Nanobody edits at the binding surface of a DUF4926 protein

A phenylalanine on a β-strand is the most distinctive residue of this site, an aromatic ring with hydrophobic neighbours and a charged loop directly after it. The target is a DUF4926 domain-containing protein from Cyanobacteriota, and the binder is a nanobody (VHH). All structures and binding changes described here come from computation, not from experiment.

Target sequence: MSQIKEYDVVALTENVQAIHKETGQPILLQRGQVGTVVMVFDREAFLIDFSDSKGTTYAMETLPASKLMHLIYEPTEYAK

Starting nanobody: EVQLVESGGGLVQAGGSLRLSCAASGFTISNSDLDWYRQAPGKQRVVVASILLGGITGYSNSVKGRFTISRDNAKNTVYLQMNSLKPEDTAVYYCAAKDKATIDLVPQYWGQGTQVTVSS

Modelled complex:
Amino acid sequence: MSQIKEYDVVALTENVQAIHKETGQPILLQRGQVGTVVMVFDREAFLIDFSDSKGTTYAMETLPASKLMHLIYEPTEYAK
Amino acid sequence: EVQLVESGGGLVQAGGSLRLSCAASGFTISNSDLDWYRQAPGKQRVVVASILLGGITGYSNSVKGRFTISRDNAKNTVYLQMNSLKPEDTAVYYCAAKDKATIDLVPQYWGQGTQVTVSS
Repeated sequence: MSQIKEYDVVALTENVQAIHKETGQPILLQRGQVGTVVMVFDREAFLIDFSDSKGTTYAMETLPASKLMHLIYEPTEYAK
Repeated sequence: EVQLVESGGGLVQAGGSLRLSCAASGFTISNSDLDWYRQAPGKQRVVVASILLGGITGYSNSVKGRFTISRDNAKNTVYLQMNSLKPEDTAVYYCAAKDKATIDLVPQYWGQGTQVTVSS
């Protein structure tokens, strides 16, 4: 439950400099920027897909858990 | 000029195996993060396997245990070994690379793709 896993929705906890996937130009991903986990590399790193409202990926970044906040939509039934 | 060329795709029956190759030129893969993506008809291109600089590998849950990514730095080539193939693995497979040899941000490079078709 506390582990970030494939297809979790996450937000950045800090700004991250990235490269726009299509233009190749630098972009700044901001604290609060939302992405989806598409691959887990152990518990230390995650590949995050940052997509626009049409579902088009504009950035793909490998980021440590310390820069990510797991977003929770459903209440946790057993946590407390 | 940076170039990635995939090969090894084809038609295979379910349960079969294929090995894809992606030959790189214009840069050295030993300093790169390397990925395999696939795109099924009518769907978005999605990552299925990745090998990071330093050798850490990752797989999407849909292929974990069946696919293996590897690199051969001497041949400047990355591979995807695909075992226990299923019809849902049917897609165009692309390799992609980010060269990490510099501090500067570098765009992701893409191959042209190779078709894999798994018949039931």

Numbering is sequential along each chain and follows no antibody scheme. At the start, CDR2 residues S50, L52 and I56 surround target F41. In the framework, V47 rests on target V38, M39 and L47, Y37 lies against target M60, and N61 hydrogen-bonds to target E6. In CDR3, K98 forms a salt bridge with target E61, and L105 meets target Q17 and I19. Each trial is compared with the working design, the best one up to that point.

Trial 1, L52→M + G58→A, is predicted to weaken binding greatly. Beforehand, L52 lies against target F41, and G58, also in CDR2, grazes target M39, V40 and F41. The variant cannot be placed reliably, so its contacts offer no explanation.

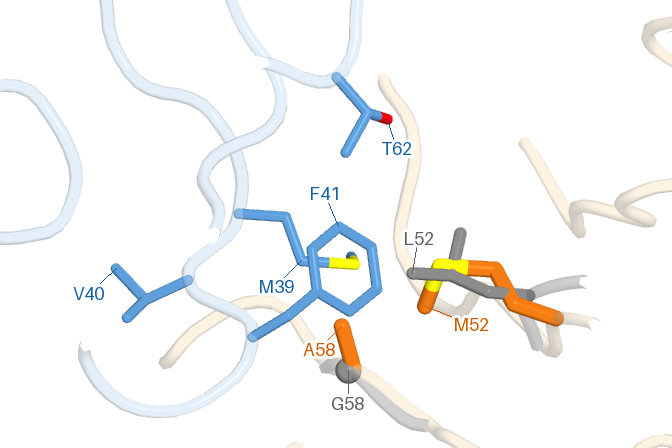
L52→M + G58→A overlaid on the earlier pose near target M39, V40, F41 and T62, with old side chains gray, new ones orange and target residues blue. Each close-up shows one of several predicted models, with close polar atoms joined by dashes; only those that persist from model to model count as bonds in the text.

Trial 2, I29→V + G58→A, is predicted to diminish binding. I29 in CDR1 has no lasting contact with the target, and the variant's position is again uncertain. The shared edit casts suspicion on the alanine, whose methyl group may crowd the target strand.

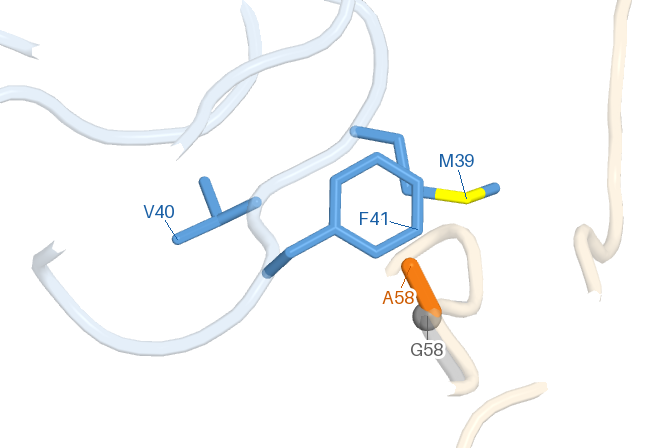
G58→A overlaid on the earlier pose, beside target M39, V40 and F41.

In trial 3, T57→K + Y59→R is predicted to strengthen binding. In CDR2, T57 only brushes target F41, and Y59 skims target E6 and M39. After the edits, K57 makes a backbone-to-backbone hydrogen bond with target D42, and R59 forms a salt bridge with the same aspartate. Giving this acidic residue a positive partner plausibly helps, although the trial does not separate the edits. Both enter the working design.

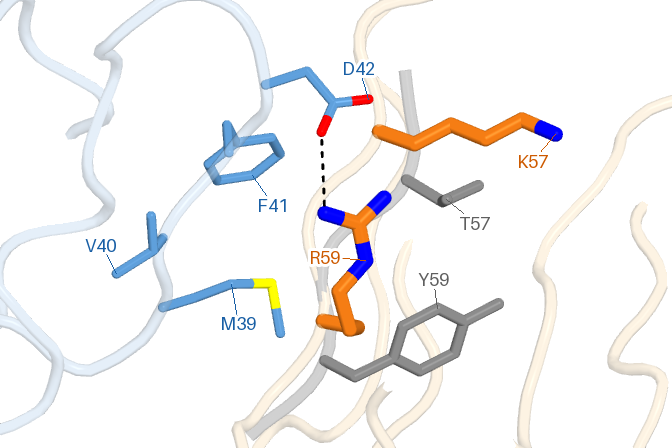
T57→K + Y59→R with target M39, V40, F41 and D42.

With I56→N + L105→Y, in trial 4, the nanobody is predicted to bind more tightly. I56 leans on target F41, D42 and R43. N56 stays against F41 and R43 and adds hydrogen bonds to the backbone of D42 and R43, which an isoleucine side chain cannot make. The backbone of binder G54 also gains a bond to target R43. In CDR3, Y105 settles onto target G24, which L105 hardly reaches, and a glycine leaves room for a flat ring to approach. Either edit may supply the gain, and both are kept.

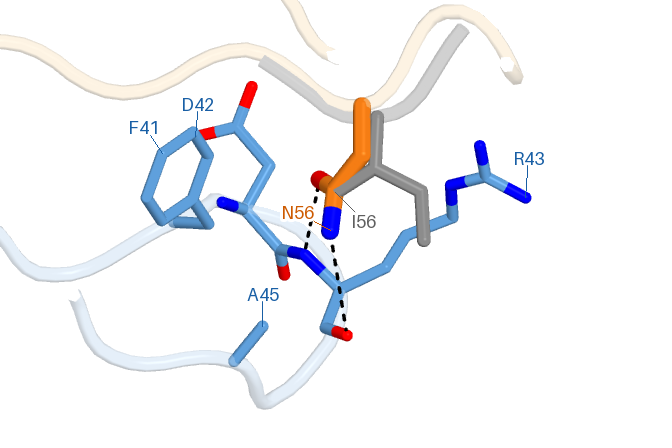
I56→N with target F41, D42, R43 and A45.

Trial 5, Q108→W, is predicted to boost binding. The CDR3 glutamine makes only glancing contact with target K21, whereas tryptophan lies against both K21 and M60 of the target. Its broad ring probably suits the methionine and the hydrocarbon part of the lysine. The gain belongs to this edit alone, and W108 is carried forward.

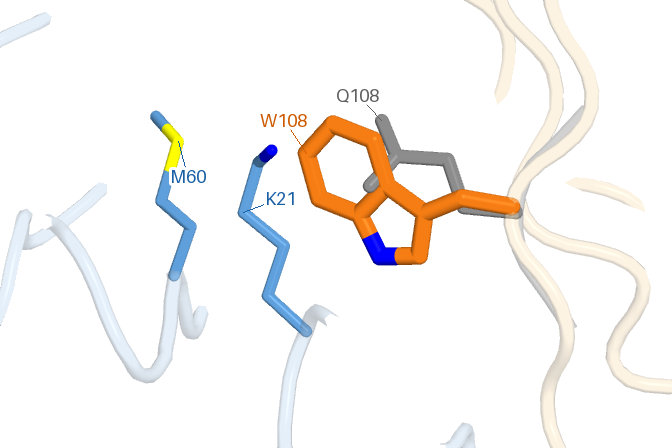
Q108→W with target K21 and M60.

In trial 6, N56→Q + Y105→S makes the nanobody much less likely to bind, by the model. Q56 still touches target R43 and bonds to the D42 backbone, but loses F41 and the bond to R43. S105 gives up the tyrosine's contact with target G24. Binder S50 also parts from target M39, and the G54 hydrogen bond and R59 salt bridge disappear. A regained salt bridge from binder K98 to target E61 does not compensate. The longer amide may displace CDR2, though removing the ring could also matter.

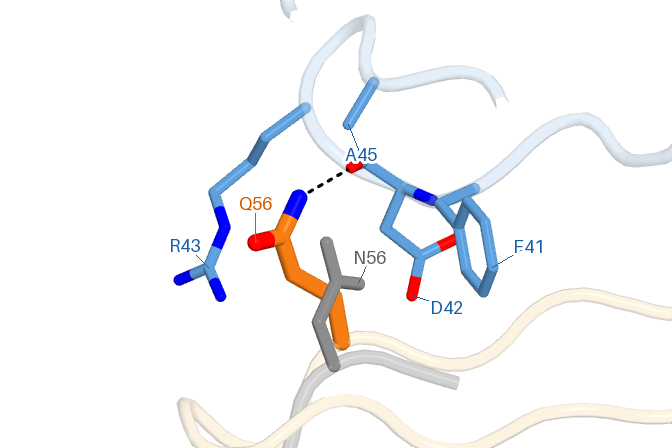
N56→Q with target F41, D42, R43 and A45.

Trial 7, G58→F + Y105→H, is predicted to diminish binding sharply. The edits put a large ring close to target M39, V40 and F41 and shrink the ring resting on target G24. No dependable pose emerges, so crowding at binder position 58 is only an inference.

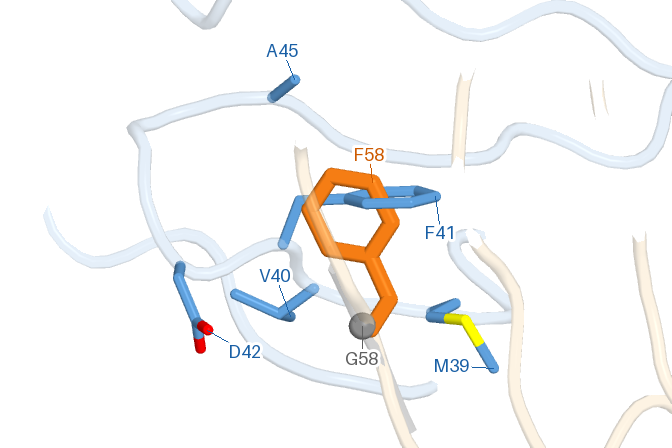
G58→F overlaid on the earlier pose, with target M39, V40, F41, D42 and A45.

The K98→W variant of trial 8 is predicted to bind more weakly. In the working design, K98 only grazes target L47 and M60. The tryptophan presses against target I19 and M60, but binder W108 loses its own contact with M60. The two rings appear to compete for this methionine, so new packing comes at the expense of old.

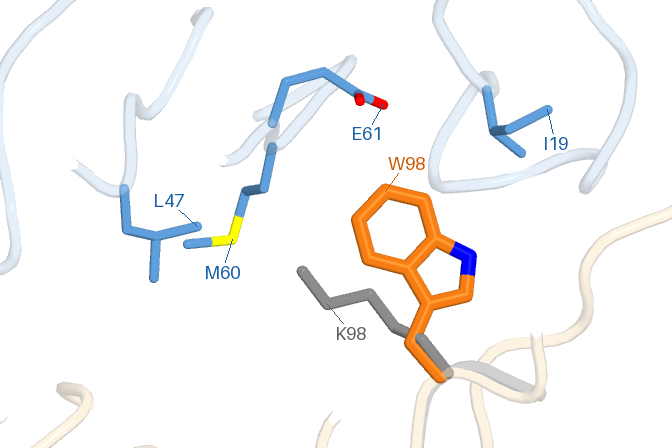
K98→W with target I19, L47, M60 and E61.

Trial 9, R59→M, is predicted to weaken binding severely. Methionine is long and flexible like arginine, but has no charge to pair with target D42, and the variant has no reliable placement. This single edit shows that the prediction depends on R59, most likely through its salt bridge.

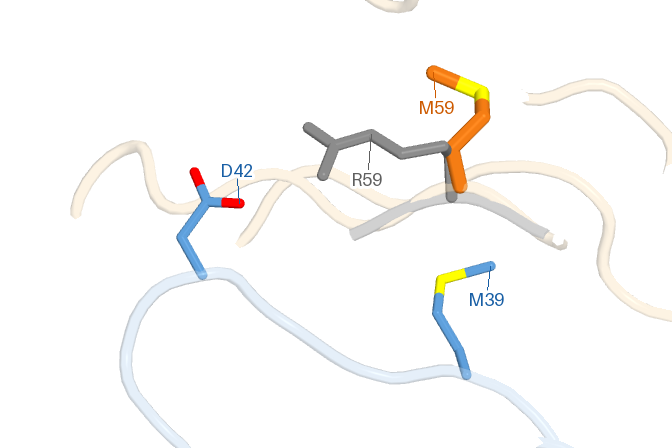
R59→M with target M39 and D42.

With N56→W + G58→M, in trial 10, the nanobody is far less likely to bind, by the model. Tryptophan removes the amide that bonds to the backbone of target D42 and R43, while methionine adds bulk beside the target strand. The complex is too uncertain to show which matters more.

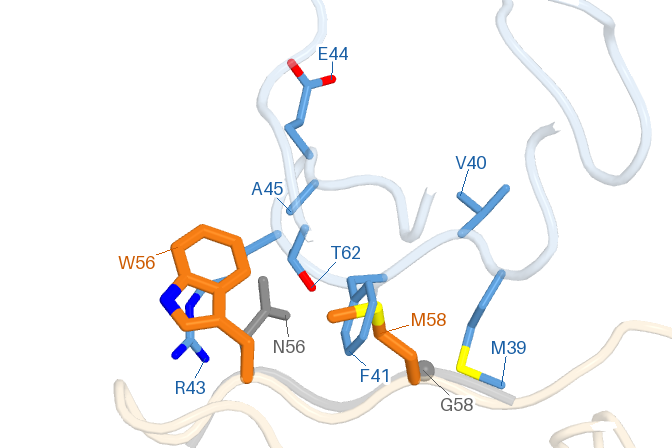
N56→W + G58→M overlaid on the earlier pose, near target M39, V40, F41 and R43.

Trial 11, N56→I + G58→M, is predicted to weaken binding greatly. The amide's bonds to the target loop are again impossible, and no trustworthy pose results. Since earlier designs accommodate I56, the methionine is the likelier source of disruption, although it is not tested alone.

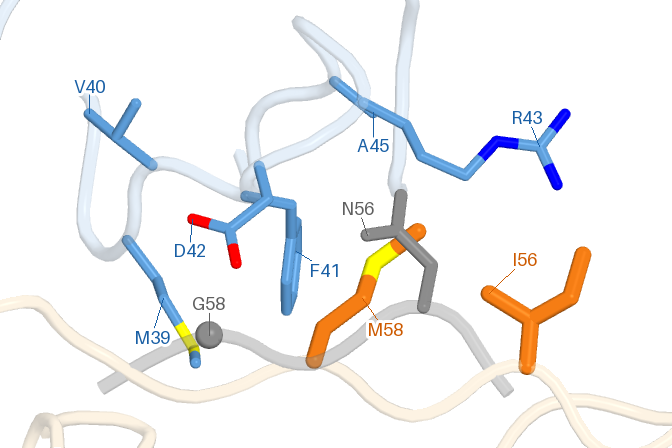
N56→I + G58→M with target M39, V40, F41, D42 and R43.

In trial 12, G55→S + D104→S is predicted to diminish binding. S55 in CDR2 brushes target R43, as the glycine does. In CDR3, S104 loses the aspartate's faint contact with target G24, Q25 and P26. Nearby, binder V106 loses both its packing against target I19 and its backbone hydrogen bond with G24. Residues with little direct contact may therefore help position their neighbours.

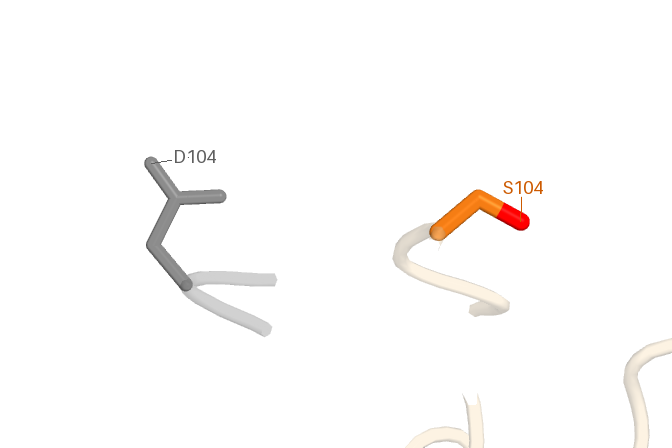
D104→S with the old binder overlaid on the new pose and no target residue near enough to draw.

The L52→N + R59→L variant of trial 13 is predicted to bind much more weakly. L52 nestles against target F41 and T62, whereas the polar N52 finds no stable partner. L59 trades the salt bridge with target D42 for marginal contact with E6, M39 and V40. Binder S50 also leaves target M39, and G54 loses its bond to target R43. The loss of hydrophobic packing and of charge pairing may both contribute.

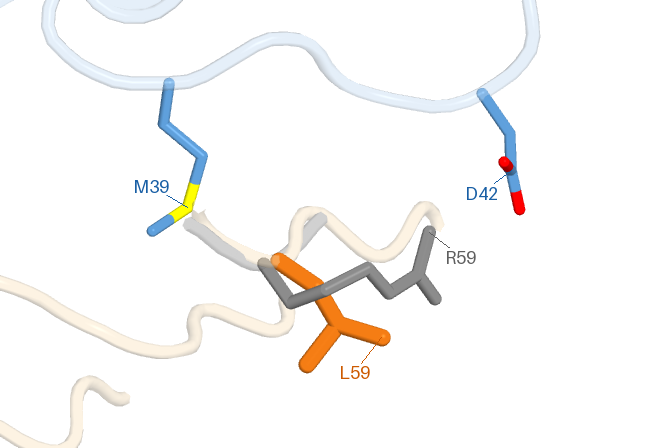
R59→L with target M39 and D42.

Trial 14, S50→R + G58→D, leaves the nanobody far less likely to bind, by the model. The small S50 fits against target M39 and F41, with G58 close to the same residues. The variant cannot be positioned with confidence, but larger, charged side chains probably suit this hydrophobic patch poorly.

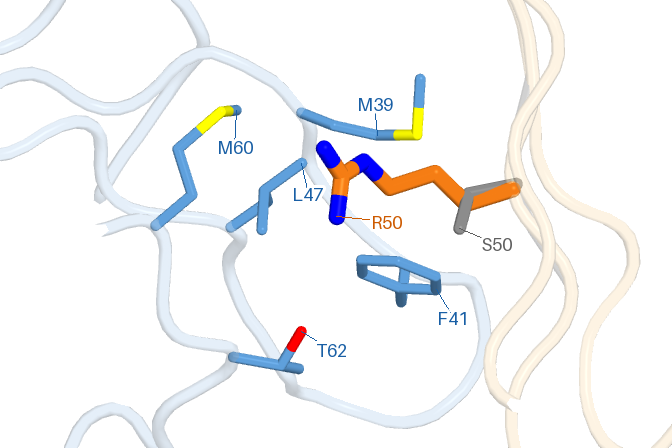
S50→R overlaid on the earlier pose, with target M39, F41, L47, M60 and T62.

In trial 15, S50→W + W108→H is predicted to diminish binding steeply. With no reliable pose, the cause is open. Tryptophan may be too large for the serine's place beside target M39 and F41, while histidine offers target K21 and M60 less nonpolar surface than W108.

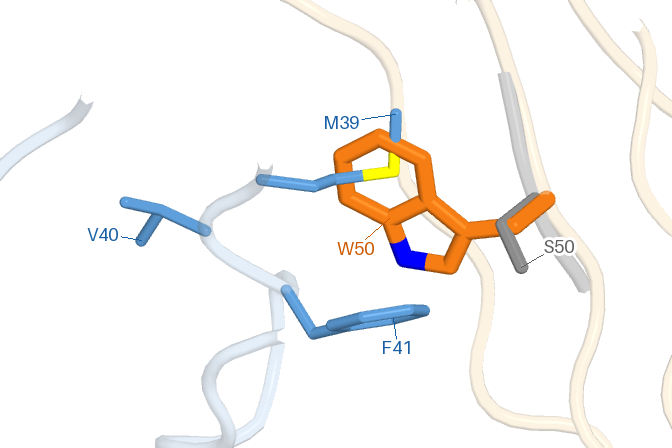
S50→W overlaid on the earlier pose, with target M39, V40 and F41.

Trial 16, K57→H + V106→Y, is predicted to weaken binding. H57 keeps the backbone bond with target D42, which needs no particular side chain. Y106 still touches target I19 but loses the valine's backbone bond with G24, and binder W108 comes away from target M60. The bulkier tyrosine may push CDR3 out of position.

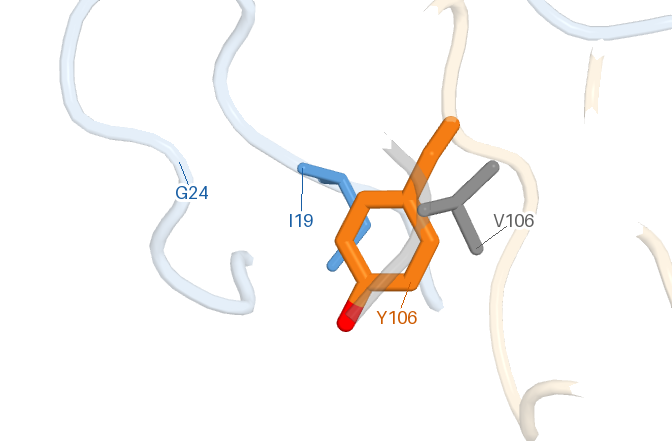
V106→Y with target I19 and G24.

With N56→E + D104→E, in trial 17, the nanobody is predicted to bind more weakly. E56 retains the asparagine's contacts with target F41, D42 and R43, and E104 stays at the fringe of target G24, Q25 and P26. Binder G54 loses its bond to target R43, but otherwise the contacts explain little.

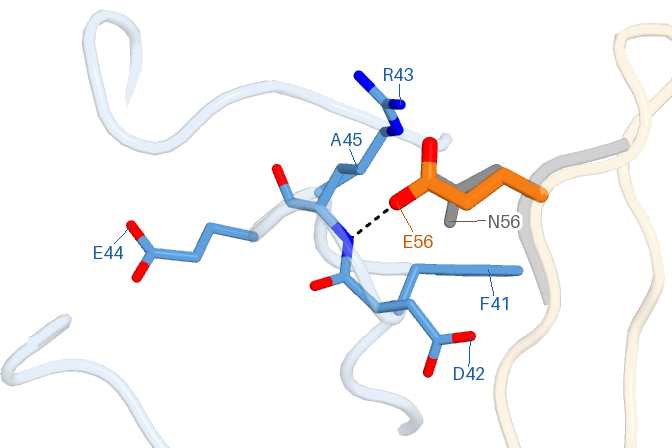
N56→E with target F41, D42, R43, E44 and A45.

Trial 18, S50→Q + R59→I, is predicted to weaken binding greatly. Glutamine enlarges the side chain facing target M39 and F41, and isoleucine cannot form a salt bridge with target D42. The variant's pose is unresolved, and given trial 9, losing the arginine could be enough.

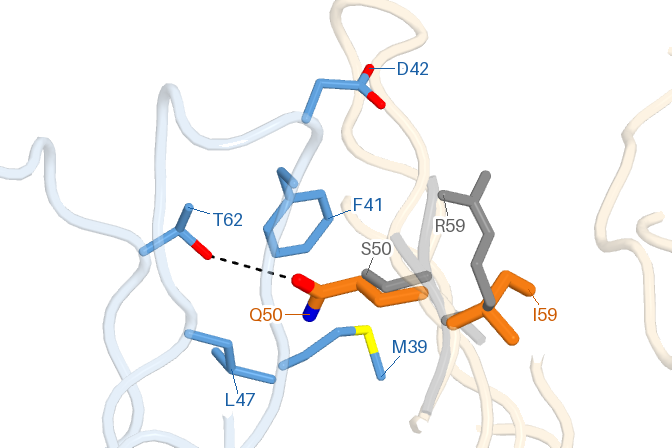
S50→Q + R59→I with target M39, F41, D42, L47 and T62.

The best design overall is that of trial 5, carrying I56→N + T57→K + Y59→R + L105→Y + Q108→W. It is predicted to bind far more tightly than the starting nanobody, with moderate confidence in the modelled interface.

Final nanobody: EVQLVESGGGLVQAGGSLRLSCAASGFTISNSDLDWYRQAPGKQRVVVASILLGGNKGRSNSVKGRFTISRDNAKNTVYLQMNSLKPEDTAVYYCAAKDKATIDYVPWYWGQGTQVTVSS

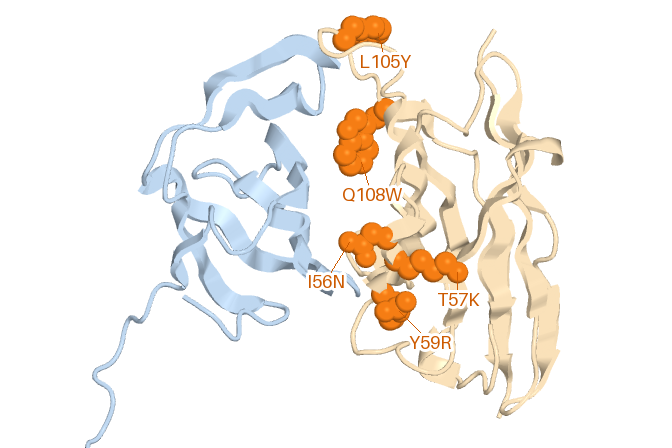
The whole final complex, with the target pale blue, the binder pale orange and side chains that differ from the start shown as orange spheres.

The predictions favour a binder that covers the hydrophobic strand around target F41 and meets the adjoining loop with polar groups. Binder V47, a small S50 and a nonpolar L52 cover target V38, M39 and F41 between them. The target's D42 and R43 are best served by a short amide at binder position 56, backbone bonds from positions 54 and 57, and arginine at 59, while framework N61 holds target E6. In CDR3, the favoured residues are tyrosine at 105 over target G24, a compact valine at 106 against target I19, and tryptophan at 108 across target K21 and M60. R59 and W108 have the clearest support, from single edits.

The predictions disfavour an uncharged residue at binder position 59 and a competing tryptophan at 98. On the evidence of paired edits, they also disfavour replacing G58, enlarging S50, lengthening N56, making position 52 polar, or disturbing the backbone bond between binder V106 and target G24.